# Mutations in a nanobody designed against a Streptomyces DeoR family regulator

Target, a DeoR family transcriptional regulator from Streptomyces: MSAHRDRQNRLLDAIRTHGGTWNTSSVLDLYKLTDPGVVCRHTARRDLDVLHRTGHLTVINEPNNRHYELSVRHRAAA

Starting nanobody, numbered sequentially along the chain: QVQLVESGGGLVQAGGSLRLSCAASGRSLSSYAMGWFRQAPGKEREFVAAIRWSNGRTYYADSVKGRFTISRDNAKNTVYLQMNSLKPEDTAVYYCAALFILYYGGGTIYLPVYWGQGTQVTVSS

In silico complex, binder last:
């Protein structure tokens, strides 16, 4: 399993555990603690896009506030 | 960047009460928790309480359960720590933190990312 997939799986686990809405900045903050290697805003953005494209996250496209949350089947009260 | 500004520290008699506030600015807290850590002289910084922003779930250290209450005001991006039945052992610098709360192997892990400047709480006997 690639290093990119491992990081993306850790991100998904964190989102499942913590909940809430996530964007590039909050993912980067998480990575500073869990994946302190060579990570940048581009990596965080790409990882969120991968999780969205693979059906794990729903994207909310608001002006100047693109963010993600767990897909609908995981949000009973939404 | 998240900026944290604490207030409400001071001197109080044992058995008294004090309310700490921490105002956050910079960006949305929706993916974070907010909480408090404290450090007494000569000791390591220790977890006190946290609240998960997404759903308001609260977490407390055993030493403060039943005496301290953490709460939030979403509109003001502010977290509060109501400290009742204070003891001299509660004397410390209290730090507000933005953090992630994760679950590993049956345990809860607190991962602070941003810190406030700290506010002194002194409980006299």
């Amino acid at each position: 399993m690639s290093a990119h997939r491992d990081r993306q799986n850790r991100l998904l686990d964190a989102i499942r555990t913590h909940g809430g809405t996530w964007n590039t900045s909050s993912v980067l903050d998480l990575y500073k603690l869990t994946d302190p290697g060579v990570v940048c805003r581009h990596t965080a953005r790409r990882d969120l896009d991968v999780l969205h494209r693979t059906g794990h996250l729903t994207v909310i496209n608001e002006p100047n506030n693109r963010h993600y949350e767990l897909s609908v089947r995981h949000r009973a009260a939404a | 960047q998240v900026q944290l500004v604490e207030s409400g520290g001071g001197l109080v008699q044992a058995g008294g009460s004090l309310r700490l506030s921490c105002a956050a600015s910079g960006r949305s807290l929706s993916s974070y928790a907010m909480g408090w850590f404290r450090q007494a002289p000569g000791k390591e910084r220790e977890f006190v309480a946290a609240i998960r922003w997404s759903n308001g779930r609260t977490y407390y250290a055993d030493s403060v359960k039943g005496r301290f209450t953490i709460s939030r005001d979403n509109a003001k991006n502010t977290v509060y720590l109501q400290m009742n039945s204070l003891k001299p052992e509660d004397t410390a610098v209290y730090y507000c933190a933005a953090l992630f709360i994760l679950y590993y192997g049956g345990g809860t892990i607190y991962l602070p990312v941003y810190w406030g400047q700290g506010t002194q709480v002194t409980v006299s006997s």

All structures and binding outcomes described here are computed predictions, not measurements.

Design 1. R27F replaced the nanobody's Arg27, a CDR1 residue that formed a salt bridge with target Asp29. Predicted affinity was far lower, and the starting sequence remained the working design. The variant could not be placed reliably on the target. A rigid, bulky aromatic ring may have fitted poorly beside this acidic part of the helix.

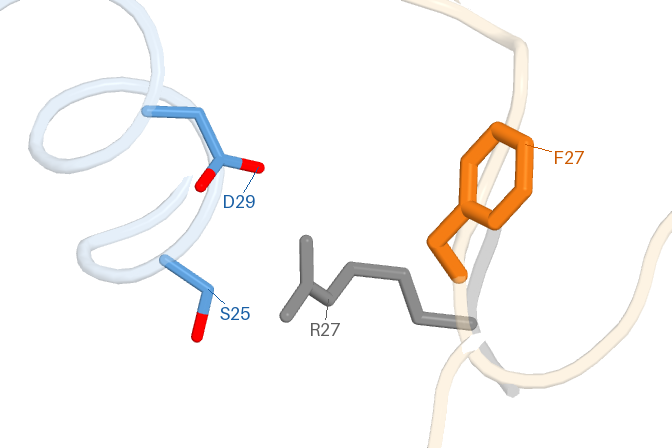
R27F near target Ser25 and Asp29, overlaid on the starting design's pose, with the old side chain gray, the new one orange and target residues blue. Here and below, any dashes link polar atoms that lie close in one sampled model; some don't hold up in repeat predictions, and the text doesn't count them.

Design 2. A33T changed Ala33 in CDR1, which only grazed target His18. The modelled interaction got stronger, and this became the working design. Thr33 formed a hydrogen bond with His18, and the nanobody's Tyr103 gained contact with target Thr17. The added hydroxyl probably helped by giving the histidine a polar partner that a methyl group could not provide.

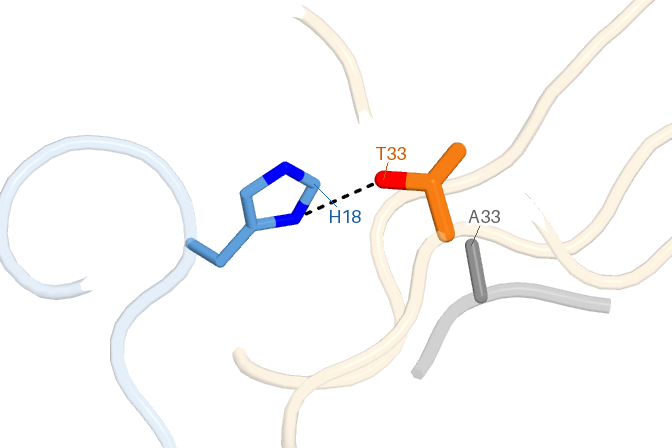
A33T beside target His18.

Design 3. L111P altered Leu111 in CDR3, which rested against target Leu33. Computed binding went up, and the mutation was carried forward. Pro111 lay against the same leucine, so the contacts did not explain the gain. Proline may have favored a suitable loop shape while still offering a nonpolar surface.

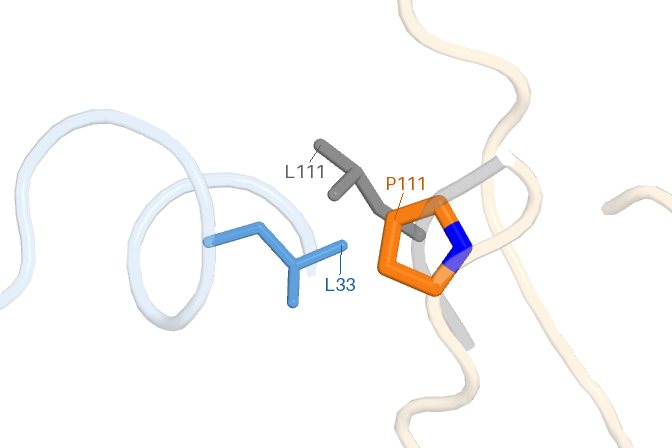
L111P beside target Leu33.

Design 4. R52I/Y104L combined mutations in CDR2 and CDR3. Arg52 had lain against target Thr17 and His18 and hydrogen-bonded to the Thr17 backbone, whereas Tyr104 had no consistent target contact. Predicted affinity was higher, and both mutations joined the working design. Ile52 kept only the packing against His18, Leu104 made no lasting contact, and the nanobody's Ser54 lost its contact with target Gly19. A compact nonpolar side chain may have suited the histidine ring, but neither mutation could be credited separately.

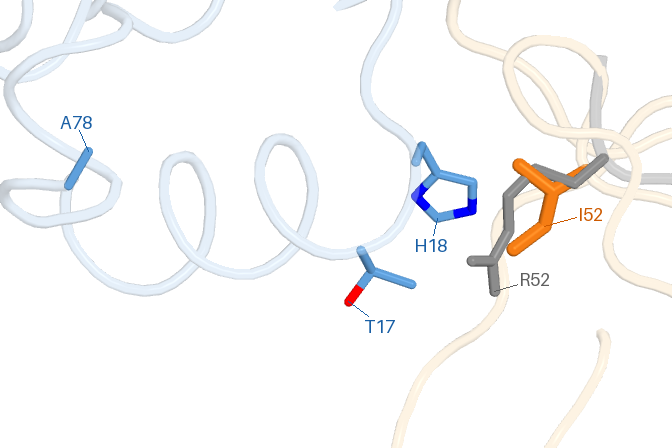
R52I beside target Thr17 and His18.

Design 5. S54G removed the side chain of CDR2 Ser54, which hydrogen-bonded to the backbone of target His18. The modelled interaction got much weaker, and the mutation was dropped. Gly54 only brushed His18. The lost hydrogen bond was a likely cause, perhaps compounded by greater loop flexibility.

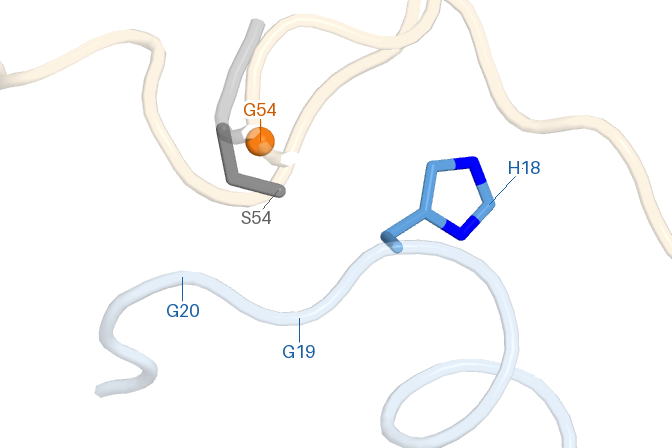
S54G near target His18, Gly19 and Gly20.

Design 6. I101Y replaced Ile101 in CDR3, whose backbone hydrogen-bonded to target His18. This design was expected to be a weaker binder and was not kept. The backbone bond survived, but the nanobody's Leu102 and Tyr103 lost their contacts with target Thr34 and Thr17, respectively. The larger ring may have displaced the adjoining stretch of the loop.

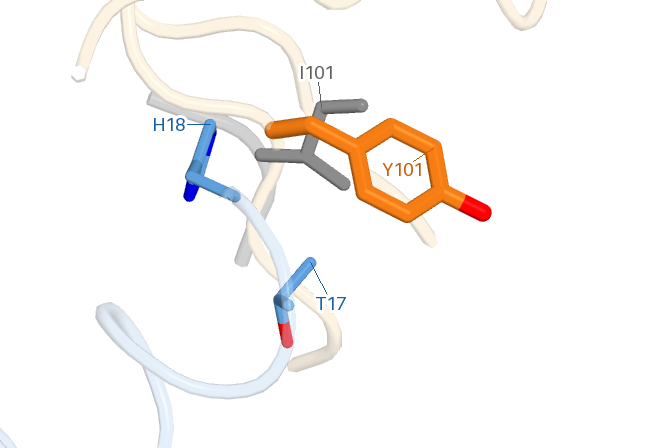
I101Y near target Thr17 and His18.

Design 7. T33A restored the original alanine in place of Thr33, a hydrogen-bond partner of target His18. Computed binding went down, so threonine stayed. Ala33 scarcely reached the histidine. The nanobody's Ser31 gained a backbone hydrogen bond to His18, Ile101 packed against that residue, and Ile52 met target Thr17, but these additions apparently did not compensate. Together with design 2, this supported a real role for the threonine hydroxyl in the model.

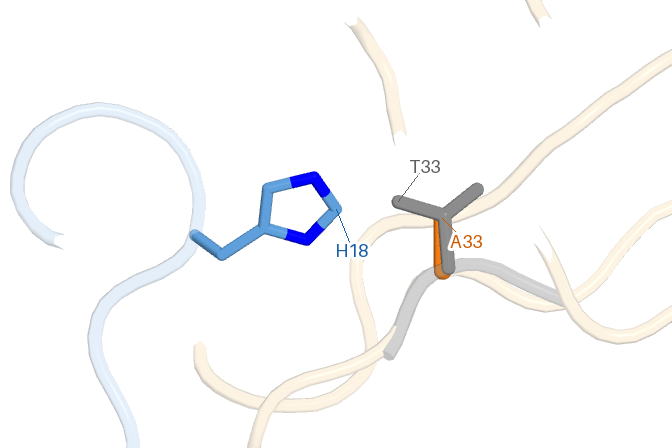
T33A beside target His18.

Design 8. R27L put leucine in place of Arg27, the salt-bridge partner of target Asp29. Predicted affinity was essentially unchanged, and the working design kept arginine. Leu27 made only marginal contact with Asp29. The salt bridge therefore seemed dispensable, and the loss in design 1 more likely reflected phenylalanine's size or shape than the missing charge, although the two designs had different backgrounds.

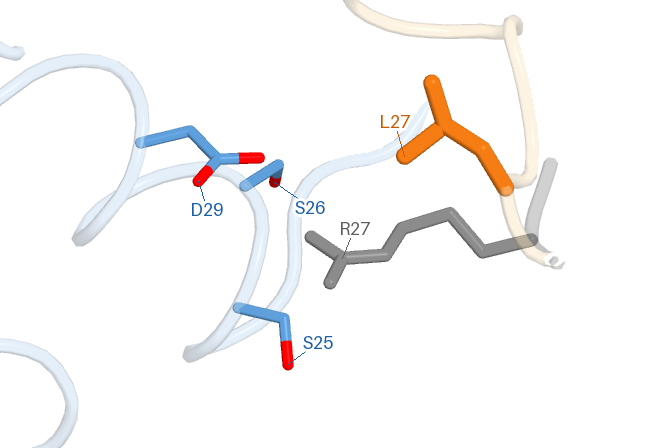
R27L near target Ser25, Ser26 and Asp29.

Design 9. L102W/V113A changed CDR3 residues Leu102, which lay against target Thr34, and Val113, which lay against target Leu33. Computed binding fell sharply, and neither mutation was retained. Trp102 touched target Arg10 and Thr34, while Ala113 hardly reached Asp29 and Leu33. The nanobody's Tyr110 gained contact with target Leu33 and Thr34, and its Ser54 with Gly19, but its Ser30 lost a hydrogen bond to target Thr21. The added bulk or the thinner packing could have shifted the interface, and their effects could not be separated.

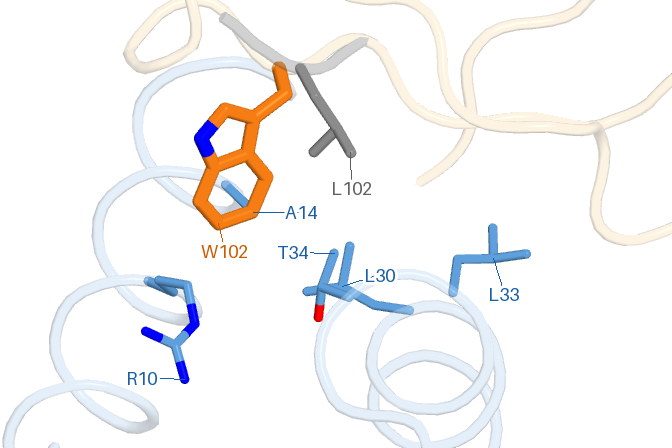
L102W among target Arg10, Ala14, Leu30, Leu33 and Thr34.

Design 10. S31G/I101T altered CDR1 Ser31, which sat against target Trp22, and Ile101, whose backbone bonded to target His18. The variant was expected to be a far weaker binder and was discarded. No dependable bound arrangement emerged. Glycine may have loosened CDR1, or the smaller, more polar threonine may have given CDR3 less support; either could have been responsible.

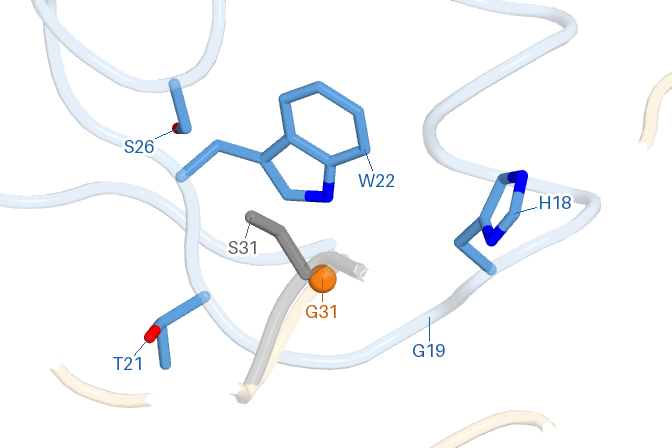
S31G near target His18, Thr21, Trp22 and Ser26.

Design 11. Y103W enlarged Tyr103 in CDR3, which leaned on target Thr17. Predicted affinity was much lower, and the working design was left unchanged. Trp103 still touched Thr17, so the contacts offered no explanation. The wider indole ring may have been difficult to accommodate in this loop conformation.

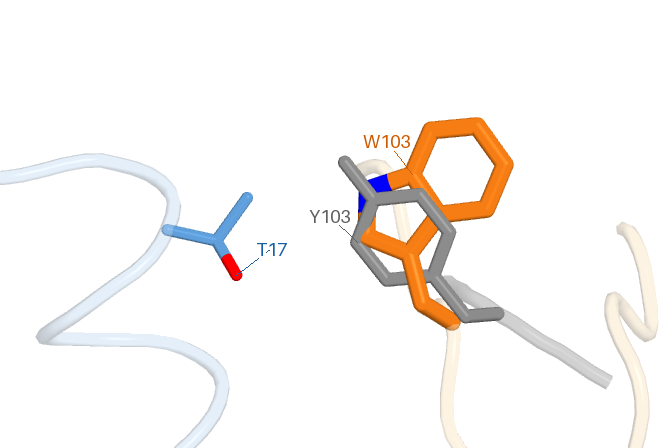
Y103W beside target Thr17.

Design 12. F100Q replaced CDR3 Phe100, which nestled among target His18, Trp22, Asp29, Leu30 and Leu33. The modelled interaction became far weaker, and phenylalanine was kept. The model found no convincing position for the variant on the target. A flexible, polar amide was probably a poor substitute for a ring in this largely aromatic and aliphatic patch.

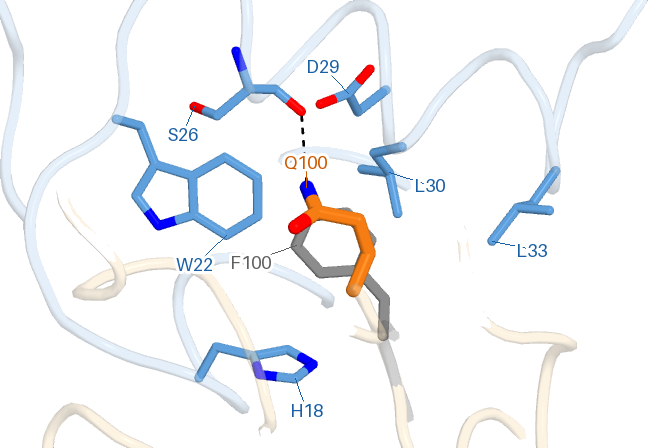
F100Q among target His18, Trp22, Asp29, Leu30 and Leu33.

Design 13. Y32Q changed Tyr32 in CDR1, which lay along target Ser26 and Asp29 and hydrogen-bonded to the aspartate. Computed binding went down steeply, and the mutation was rejected. The bound orientation became uncertain. Glutamine can also donate hydrogen bonds, but it probably could not match tyrosine's combination of a flat packing surface and a rigidly positioned hydroxyl.

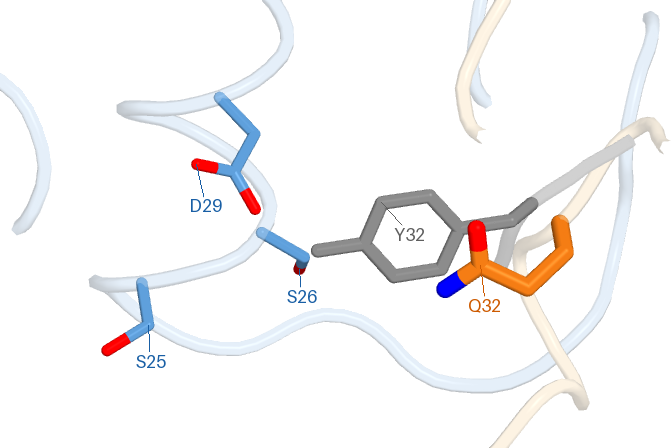
Y32Q near target Ser25, Ser26 and Asp29.

Design 14. S30P replaced CDR1 Ser30, which hydrogen-bonded to both the backbone and side chain of target Thr21. The result was expected to be a much weaker binder, so serine remained. Pro30 rested against target Gly20 instead. Having neither a hydroxyl nor a backbone NH, proline was presumably unable to pair with the exposed polar groups of this target loop.

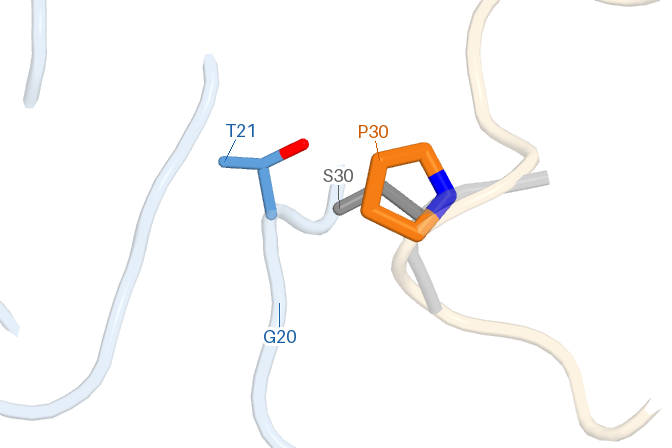
S30P beside target Gly20 and Thr21.

Design 15. S54D/P111I changed Ser54, which bonded to the backbone of target His18, and Pro111, which contacted target Leu33. Predicted affinity was far lower, and both mutations were set aside. Asp54 lay against target Gly19 and Gly20 and hydrogen-bonded to the Gly20 backbone, while Ile111 still met Leu33. Loss of the His18 bond would fit design 5, since a charged carboxylate cannot donate a hydrogen bond as serine does. The branched isoleucine may also have contributed.

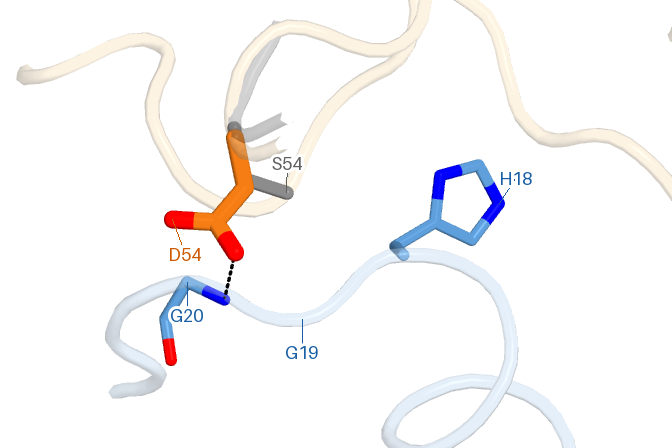
S54D near target His18, Gly19 and Gly20.

Design 16. F100I placed isoleucine at the site where Phe100 contacted target His18, Trp22, Asp29, Leu30 and Leu33. The modelled interaction got much weaker, and the working design stood. As with glutamine, no reliable complex was obtained. Hydrophobicity alone therefore appeared insufficient, and the patch probably needed the reach and flat face of the aromatic ring.

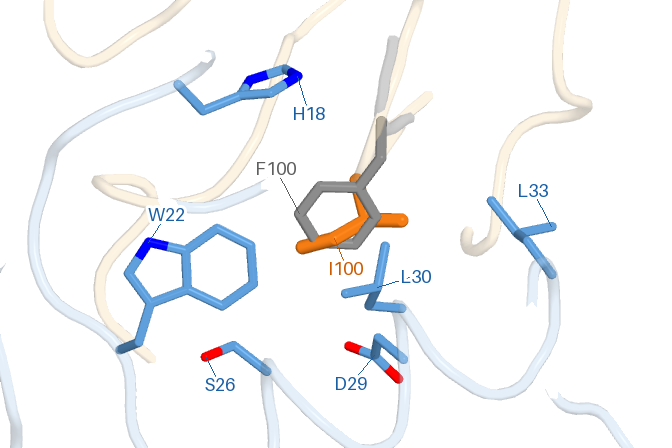
F100I among target His18, Trp22, Asp29, Leu30 and Leu33.

Design 17. P111G removed the ring of Pro111, which sat against target Leu33. Computed binding stayed about level, and proline was retained. Gly111 made little contact with Leu33, but the nanobody's Leu102 now reached it and may have compensated. Because flexible glycine did about as well as proline, the gain in design 3 may have owed more to removing leucine's bulk than to stiffening the loop.

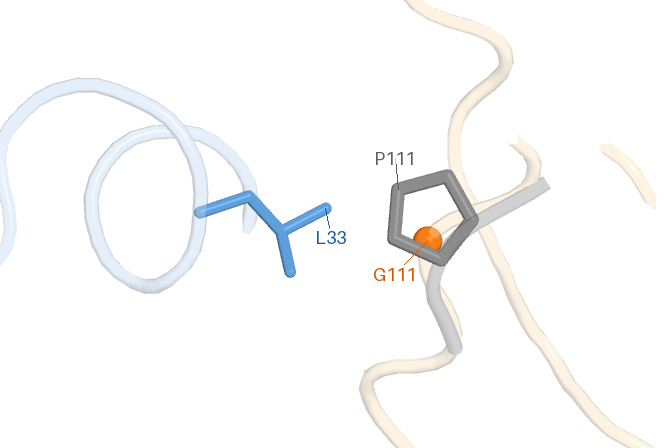
P111G beside target Leu33.

Design 18. Y103D exchanged Tyr103, which contacted target Thr17, for a small acidic residue. Predicted affinity hardly changed, and the working design kept tyrosine. Asp103 had no persistent contact with the target. The Thr17 contact thus seemed to contribute little, suggesting that design 11 had suffered from tryptophan's bulk rather than from losing tyrosine.

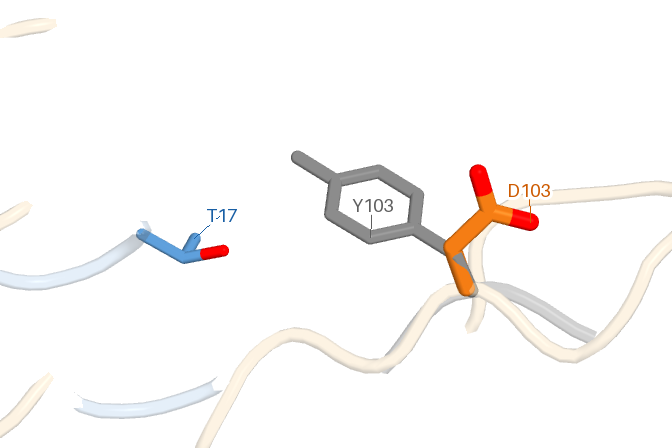
Y103D near target Thr17.

Design 19. S30N lengthened the polar side chain of Ser30, the hydrogen-bond partner of target Thr21. The modelled interaction got weaker, and the mutation was not adopted. Asn30 only skimmed target His18, Gly19, Gly20 and Thr21, without the earlier hydrogen bonds. Taken with design 14, this suggested that the site needed serine's short reach as well as its polarity.

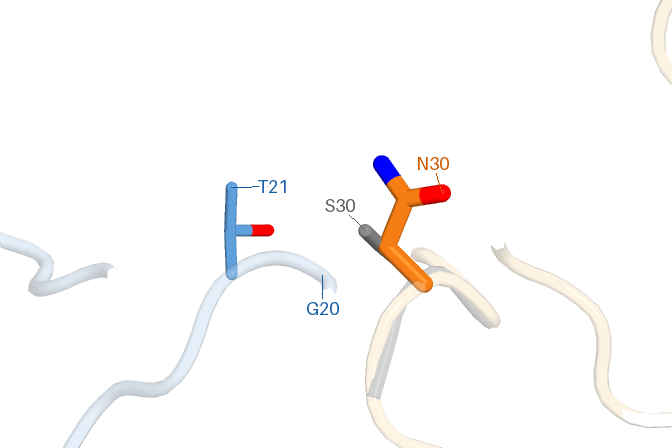
S30N beside target Gly20 and Thr21.

The best design overall was design 4, carrying A33T/R52I/Y104L/L111P. Its interface was modelled with confidence, and its predicted affinity was far higher than that of the starting nanobody.

Final sequence: QVQLVESGGGLVQAGGSLRLSCAASGRSLSSYTMGWFRQAPGKEREFVAAIIWSNGRTYYADSVKGRFTISRDNAKNTVYLQMNSLKPEDTAVYYCAALFILYLGGGTIYPPVYWGQGTQVTVSS

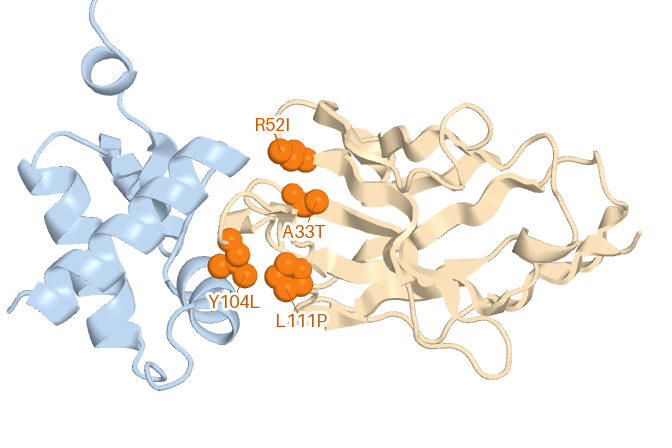
The final complex, with the target in pale blue, the nanobody in pale orange and the side chains that differ from the start as orange spheres.

Against this target, the predictions favored an interface built around two aromatic nanobody residues. Phe100 filled the patch formed by target His18, Trp22, Asp29, Leu30 and Leu33, while Tyr32 supplied both packing and a hydrogen bond at target Asp29. Around them, the predictions favored short hydroxyl side chains: Ser30 for target Thr21, Thr33 for His18 and Ser54 for the His18 backbone. Proline or glycine suited nanobody position 111, beside target Leu33. Ile52 and Leu104 were favored as a pair, and Ser31, Ile101, Leu102 and Val113 were best left in place, although of these only Ile101 was changed on its own.

The predictions argued against replacing either central aromatic residue, removing the hydroxyl groups, or introducing bulky rings such as phenylalanine at nanobody position 27, tyrosine at 101 and tryptophan at 103. By contrast, the Arg27 salt bridge and the Tyr103 contact could each be given up with little change in computed binding.